The binder covered a helical face of its target, a four-helix bundle protein from Chloroflexota. Along this face, exposed leucine, isoleucine, alanine and proline side chains lay among charged and polar ones.

Target sequence: MPYERLEDLRVYQTAIEIADAIWDETIHWKFFEKDTLGKQLVRAADSISANIAESYGRTGTKDVVHFLIYARGSLYETKDHLEKALRRKLVSPDRGIAILKRLAELAPALNAYITAKRKILRQRPTT

The starting design was a 63-residue minibinder: MSPDQEAQNEFDTRFLEFLSRLAALLLREAADPKTSGGDARRYRRTVKEILALMADIRARMAQ

Predicted structure:
């Protein structure tokens, strides 16, 4: 794979777009909903890109996969919180499905990226 | 099956279950006499989007 800057990494870009969409949604919630589910949803969504960035900062080490798995965990948490928001009618169905589509796209892309990094780490016999 | 494929399959399975329930809910809401005609049309359009997403997810699970 050619060298790639963090801001050019597709999984990072998608994670940022999801987090921004969630911010744009949650910032208009009433105080109680913002202070409870909103905080958790925003934190989880922001953690996706944050963990990808942490992994990128550890390029060349075993920690790369570790932080990408954390990013996958944050993605799963984001979906779980968004599903709650939909059930509680805090997000309209049409806006919720738009974000869920992006999560559905990110999940396999992130898993493919993790798999690729695992393969690279297995191929480093001297570290 | 790899741990990453297992994680993806579990994610997709739970996703399909949620999307199915959401589609059913929206169809009930669209059929409710209290729902405006505009909202009913919007809900049915969203159900079409949900079904398309479910089809995409099922297709990748079959690979």
């Amino acid at each position: 794979m050619p060298y790639e800057r963090l801001e050019d990494l597709r999984v990072y870009q998608t994670a940022i777009e999801i987090a921004d969409a969630i911010w744009d949604e949650t910032i208009h919630w009433k105080f109680f909903e913002k202070d409870t589910l909103g905080k958790q949803l925003v934190r989880a969504a922001d953690s996706i890109s944050a963990n990808i960035a942490e992994s990128y900062g550890r390029t060349g080490t075993k920690d790369v996969v570790h932080f990408l798995i954390y990013a996958r965990g944050s993605l799963y948490e984001t979906k779980d919180h968004l599903e709650k928001a939909l059930r509680r009618k805090l997000v309209s169905p049409d806006r919720g499905i738009a974000i869920l589509k992006r999560l559905a796209e990110l999940a396999p892309a992130l898993n493919a990226y993790i798999t690729a990094k695992r393969k690279i780490l297995r191929q480093r016999p001297t570290t | 099956m790899s741990p990453d494929q297992e994680a993806q399959n579990e994610f997709d399975t739970r996703f399909l279950e949620f999307l199915s329930r959401l589609a059913a809910l929206l169809l009930r809401e669209a059929a409710d006499p209290k729902t405006s005609g505009g909202d009913a049309r919007r809900y049915r359009r969203t159900v079409k989007e949900i079904l398309a997403l479910m089809a995409d997810i099922r297709a990748r699970m079959a690979q």

The first helix of the binder ran along this surface from target Arg72 and Arg118 at one end to Pro93 at the other, while the second lay against the stretch from Pro93 to Pro108. All structures and effects on binding described here were computed, and are plausible estimates rather than measurements. Each step introduced a mutation into the best design so far, called the reference, and was judged against it.

## Step 1: D4G

With D4G, the binder was predicted to hold the target far more loosely. Asp4, near the start of the first helix, had formed salt bridges with target Arg72 and Arg118 and a hydrogen bond with Thr115. Glycine made no lasting contact, and the distant salt bridge from binder Glu49 to target Lys101 also disappeared. Losing a carboxylate from between arginines was the likely cause, perhaps compounded by glycine's poor helix propensity. The starting design remained the reference.

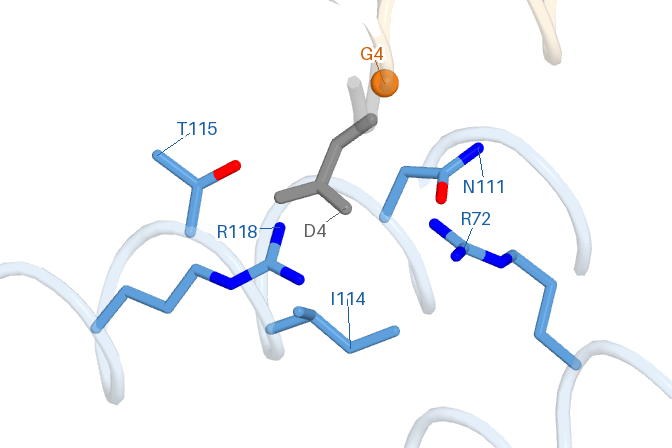
D4G beside target Arg72, Thr115 and Arg118, with the old side chain in gray, the new one in orange and target residues in blue. In every panel, a dashed line is a polar contact in that particular model; only those that persist from model to model count as bonds in the text.

## Step 2: F18R

F18R moved predicted binding in neither direction and was not kept. Phe18, midway along the first helix, had rested on target Glu83, Leu86 and Leu100. Arginine gave up the leucines but lay against Glu83 and formed a salt bridge with it. That pairing may have offset both the lost packing and the nearby positive charge of target Arg87.

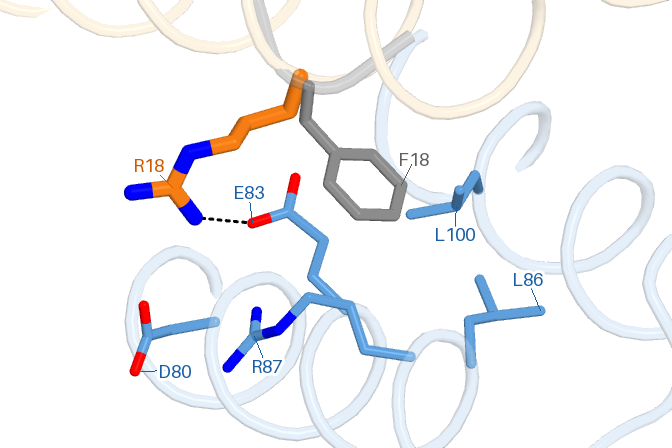
F18R with target Glu83, Leu86, Arg87 and Leu100.

## Step 3: L22Y

The prediction for L22Y was improved binding, and this variant became the reference. Leu22, a turn further along the first helix, had made no persistent contact, whereas tyrosine reached target Leu86, Pro93 and Ile97. Binder Phe18 also gained contact with Arg87, and binder Tyr43 with Pro93, although the Glu49 bridge to target Lys101 was lost. The broad ring apparently covered a nonpolar patch that leucine had left open.

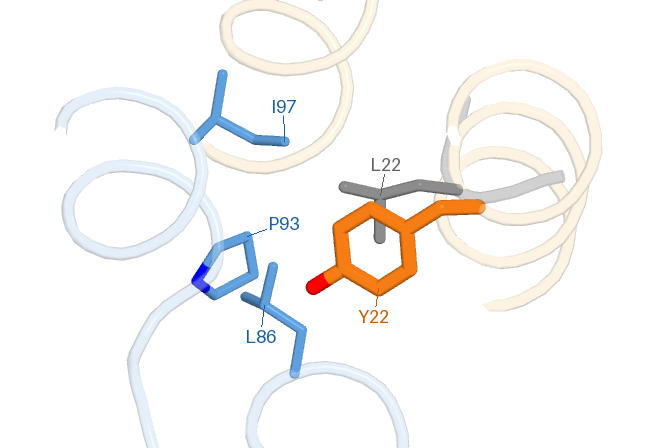
L22Y with target Leu86, Pro93 and Ile97.

## Step 4: E49R

The E49R variant roughly kept the modelled strength of the reference and was set aside. Glu49, in the second helix, now only grazed target Ile97. Arginine formed a salt bridge with target Asp94, which also gained a hydrogen bond from binder Thr46. Exposed polar pairs often yield little because they must compete with water, and this may have applied here.

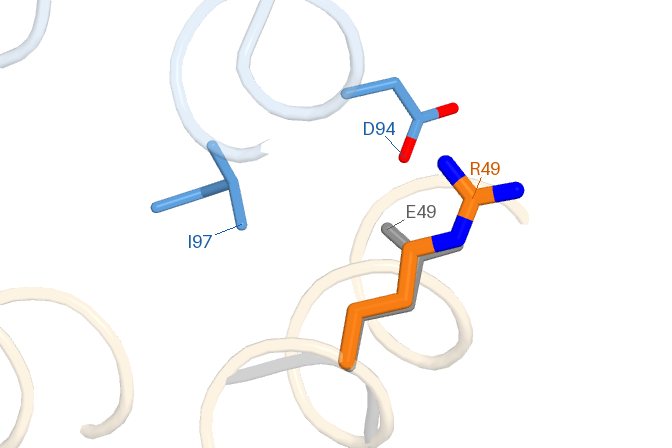
E49R with target Asp94 and Ile97.

## Step 5: L53F

L53F was expected to bind about as tightly as the reference, which stayed in place. In the second helix, Leu53 had lain against target Lys101, and phenylalanine extended this contact to Leu100 and Ala104. Binder Thr46 meanwhile lost touch with target Ile97, so the larger ring may have redistributed packing more than added to it.

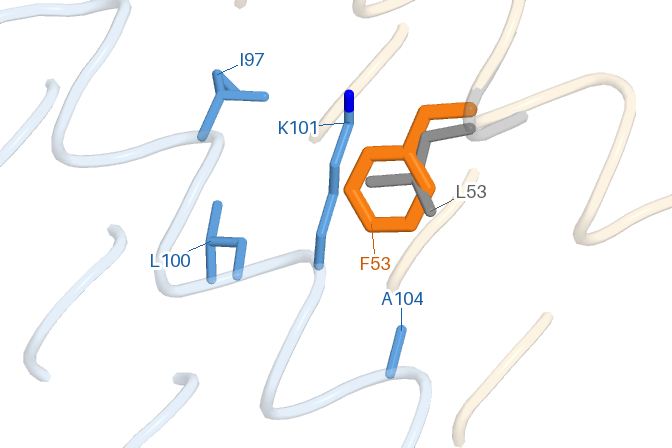
L53F with target Leu100, Lys101 and Ala104.

## Step 6: D4W

For D4W, computed binding went down, and aspartate was retained. Tryptophan lay against target Ile69, Arg72 and Arg118 but had neither the salt bridges nor the hydrogen bond to Thr115, and binder Ala7 slipped off Arg72. Although aromatic rings can stack favorably on arginine, this result and that for glycine suggested that the site needed the charge and hydrogen bonding of aspartate.

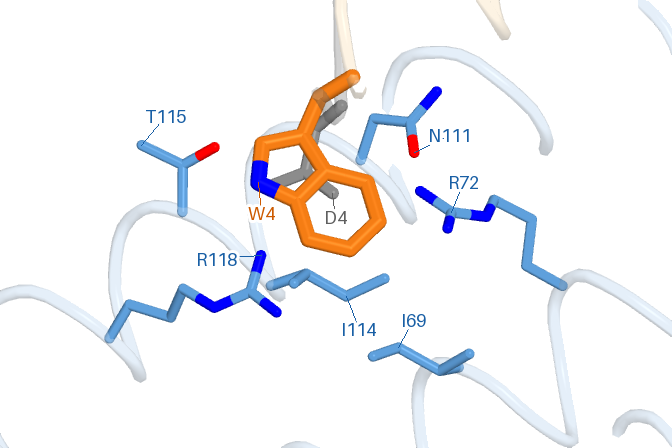
D4W with target Ile69, Arg72, Thr115 and Arg118.

## Step 7: Y22M

Y22M would probably compromise binding, according to the prediction, and was dropped. Where Tyr22 had covered target Leu86, Pro93 and Ile97, methionine merely brushed Leu86 and Ile97, and binder Phe18 lost Arg87. Since methionine and the original leucine are both hydrophobic, the advantage of tyrosine seemed to lie in its size and flat shape.

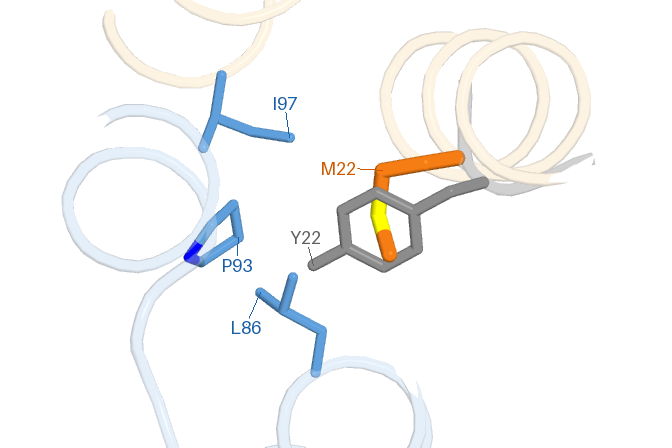
Y22M with target Leu86, Pro93 and Ile97.

## Step 8: T46R

The modelled interaction lost strength with T46R, so threonine stayed. Thr46, in the second helix, had sat on target Pro93 and Ile97. Arginine preserved those contacts and added packing and a salt bridge with Asp94. However, binder Tyr22 lost target Pro93 and binder Phe18 lost Leu100, suggesting that the long side chain disturbed the neighboring aromatic packing at a cost the bridge did not repay.

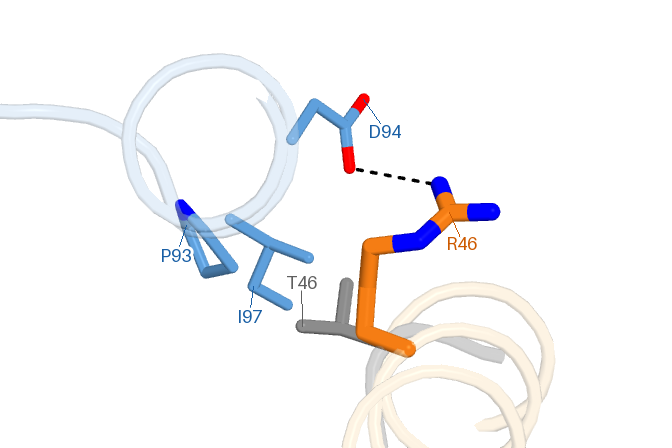
T46R with target Pro93, Asp94 and Ile97.

## Step 9: Y22K

Y22K was predicted to loosen binding and was not adopted. Of the patch that tyrosine had covered, lysine only skimmed target Leu86. Binder Phe18 again lost Arg87, and binder Asp4 no longer packed against Arg118. Like methionine, lysine offers length without a broad face, and its charge was probably ill suited to this nonpolar surface.

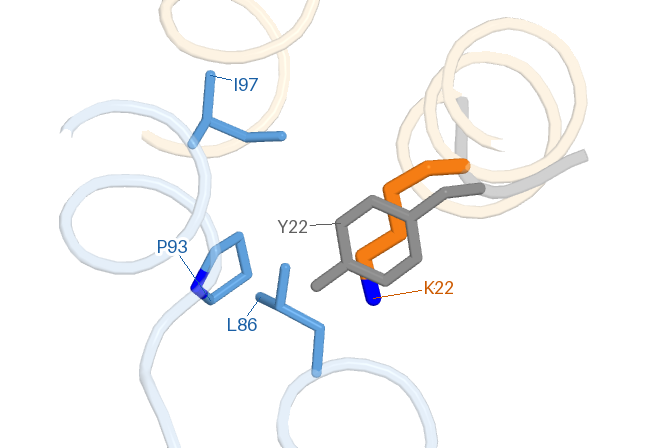
Y22K with target Leu86, Pro93 and Ile97.

## Step 10: I50V

I50V shifted computed binding neither up nor down, leaving the reference unchanged. Valine, one carbon smaller, touched target Ile97 from the second helix as isoleucine had. Binder Glu49 gained Ile97 and its bridge to Lys101, and Leu53 reached Leu100, while binder Phe18 lost Arg87 and Leu100 and Tyr22 lost Ile97. These exchanges apparently balanced, with contact passing from the first helix to the second.

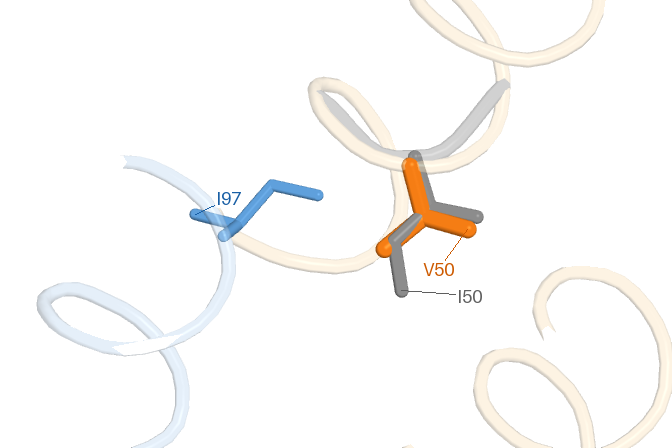
I50V with target Ile97.

## Step 11: L26S

Binding was expected to suffer with L26S, and the mutation was discarded. Leu26, late in the first helix, had lain against target Pro93, where serine made no stable contact. Binder Tyr22 lost Pro93 too, Phe18 lost Leu100 and Thr46 lost Ile97. Leucine therefore seemed to support the surrounding hydrophobic cluster in a way that a small polar residue could not.

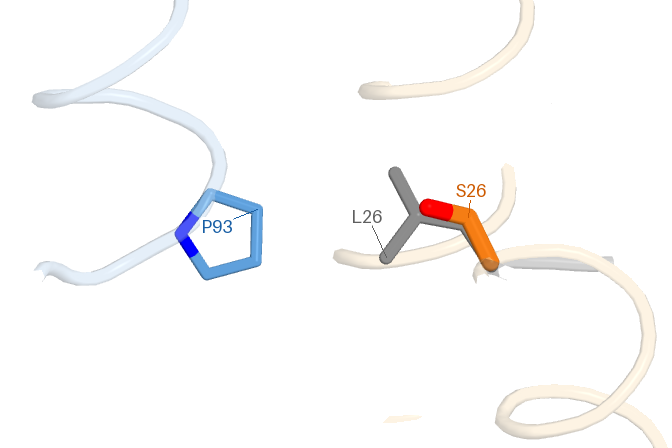
L26S with target Pro93.

## Step 12: F15L

The F15L variant gained predicted strength over the reference and replaced it, with Tyr22 carried along. Phe15, in the first helix, had contacted target Lys79, Leu100 and Ala104. Leucine kept Lys79 and Leu100, while binder Phe11, a turn away, took over Ala104. The ring at position 15 may have been too bulky, so that a smaller side chain let the helix settle more comfortably.

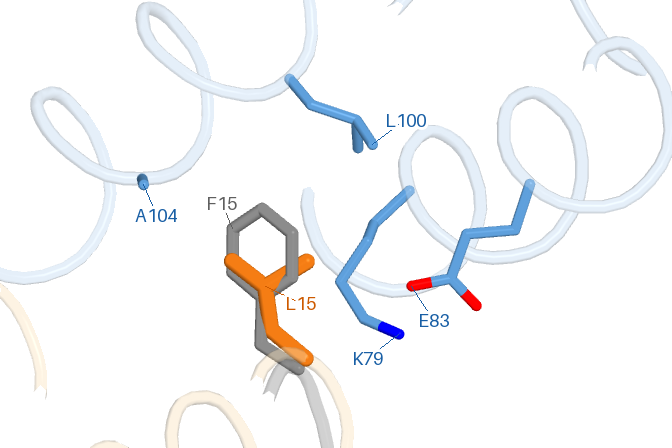
F15L with target Lys79, Leu100 and Ala104.

## Step 13: L26M

With L26M, the binder was modelled as binding much like the new reference, so leucine was kept. Methionine lay on target Pro93 just as leucine had. Set beside the serine result, this implied that the position needed a nonpolar side chain long enough to reach the proline, with some freedom in its shape.

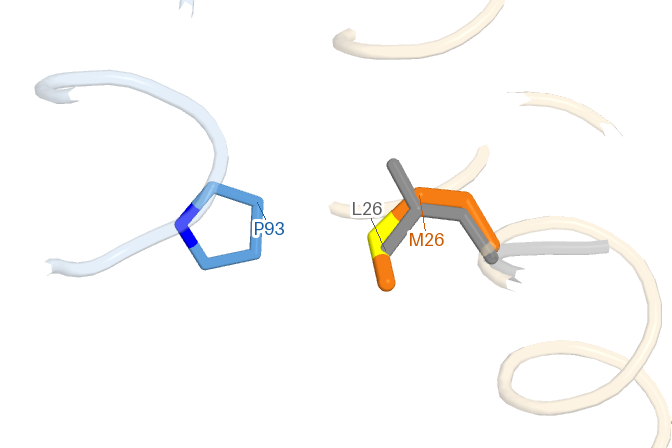
L26M with target Pro93.

## Step 14: F18V

F18V sent predicted binding downward and was not retained. Phe18 had spanned target Glu83, Leu86, Arg87 and Leu100, but valine reached only Glu83. Binder Phe11 lost Ala104 and Leu15 lost Leu100, and a new salt bridge from binder Arg21 to target Glu83 did not compensate. As arginine had been tolerated earlier, valine probably failed by being too short, with no charge pairing of its own to offer.

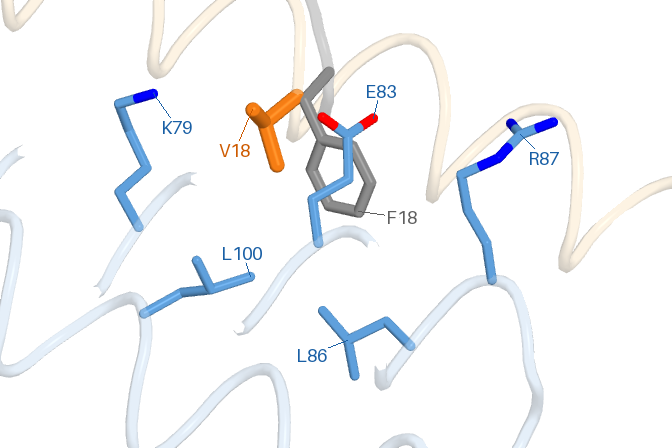
F18V with target Glu83, Leu86, Arg87 and Leu100.

## Step 15: L15V

L15V would probably leave binding untouched, by the prediction, and the reference stood. Valine stayed against target Lys79 but no longer reached Leu100. That contact thus appeared dispensable, consistent with the idea that the earlier gain at this position had come from removing bulk.

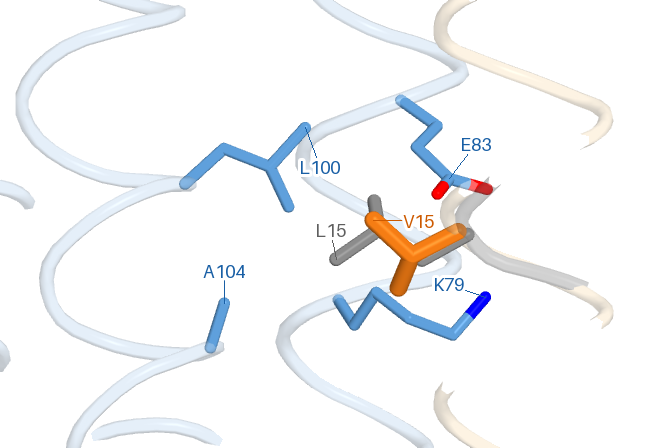
L15V with target Lys79 and Leu100.

## Step 16: F11L

The F11L variant held about the same computed strength as the reference and was not taken forward. Phe11 had nestled among target Leu75, Tyr76, Lys79, Ala104 and Ala107, of which leucine kept only Tyr76 and Lys79. Binder Ala7 also lost its backbone hydrogen bond to Tyr76, and Asp4 its packing on Arg118. The contacts did not explain why these losses cost so little.

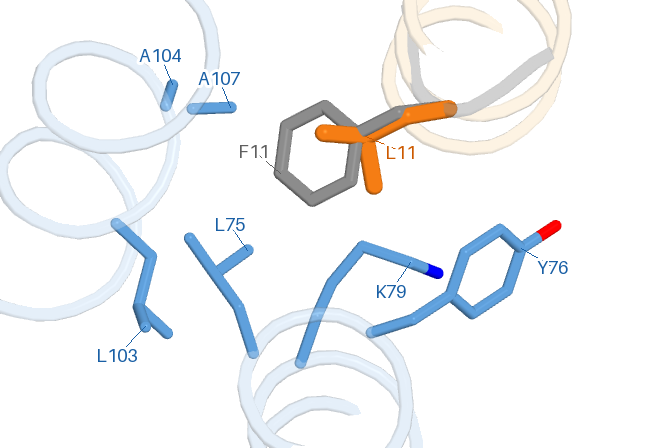
F11L with target Leu75, Tyr76, Lys79, Ala104 and Ala107.

## Step 17: R60Y

R60Y was predicted to bind neither more tightly nor more loosely, and arginine remained. Near the end of the second helix, Arg60 had hydrogen-bonded to the backbone of target Ala104 and leaned on Pro108. Tyrosine kept only the proline contact. Either the hydrogen bond contributed little, or packing of the ring made up for it.

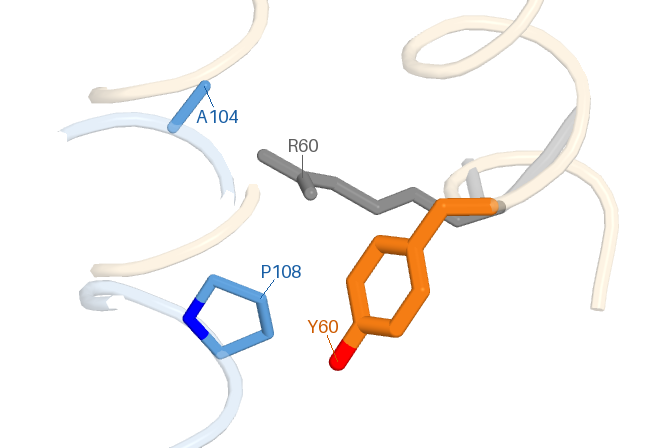
R60Y with target Ala104 and Pro108.

## Step 18: A59E

A59E produced no clear change in expected binding and was not kept. Neither alanine nor glutamate at this second-helix position made sustained contact with the target, so the added charge presumably had nothing to act on.

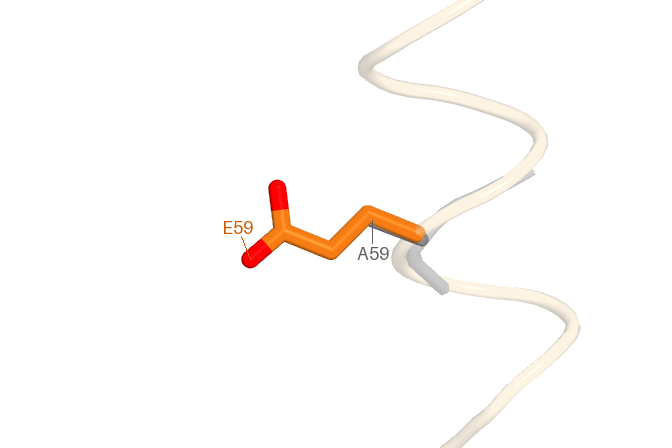
A59E, with no target residue close enough to be drawn.

The best design overall was F15L+L22Y, which had a confidently modelled interface and was predicted to bind far better than the starting design.

Final sequence: MSPDQEAQNEFDTRLLEFLSRYAALLLREAADPKTSGGDARRYRRTVKEILALMADIRARMAQ

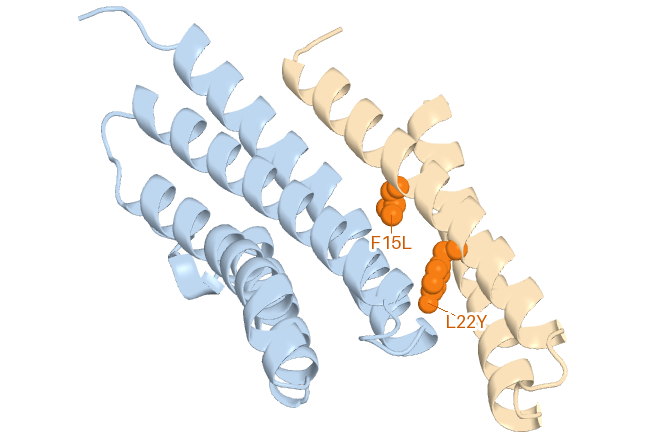
The final complex, with the target in pale blue, the binder in pale orange and the side chains changed by F15L+L22Y as orange spheres.

Taken together, the predictions favored a binder held by charge at one end and nonpolar packing at the other. At binder position 4 they favored aspartate, paired with target Arg72, Arg118 and Thr115, over either glycine or tryptophan. Target Leu86, Pro93 and Ile97 were best covered by the aromatic ring of binder Tyr22, supported by leucine or methionine at position 26. Between these sites, position 18 called for a large side chain such as phenylalanine, with arginine tolerated beside target Glu83, while position 15, against target Lys79, suited a smaller aliphatic residue.

The predictions disfavored leucine, methionine or lysine at binder position 22, valine at 18, phenylalanine at 15, serine at 26 and arginine in place of the compact Thr46. Positions 11, 49, 50, 53, 59 and 60 accepted the substitutions tried without clear gain, and new salt bridges to target Asp94 brought no predicted benefit.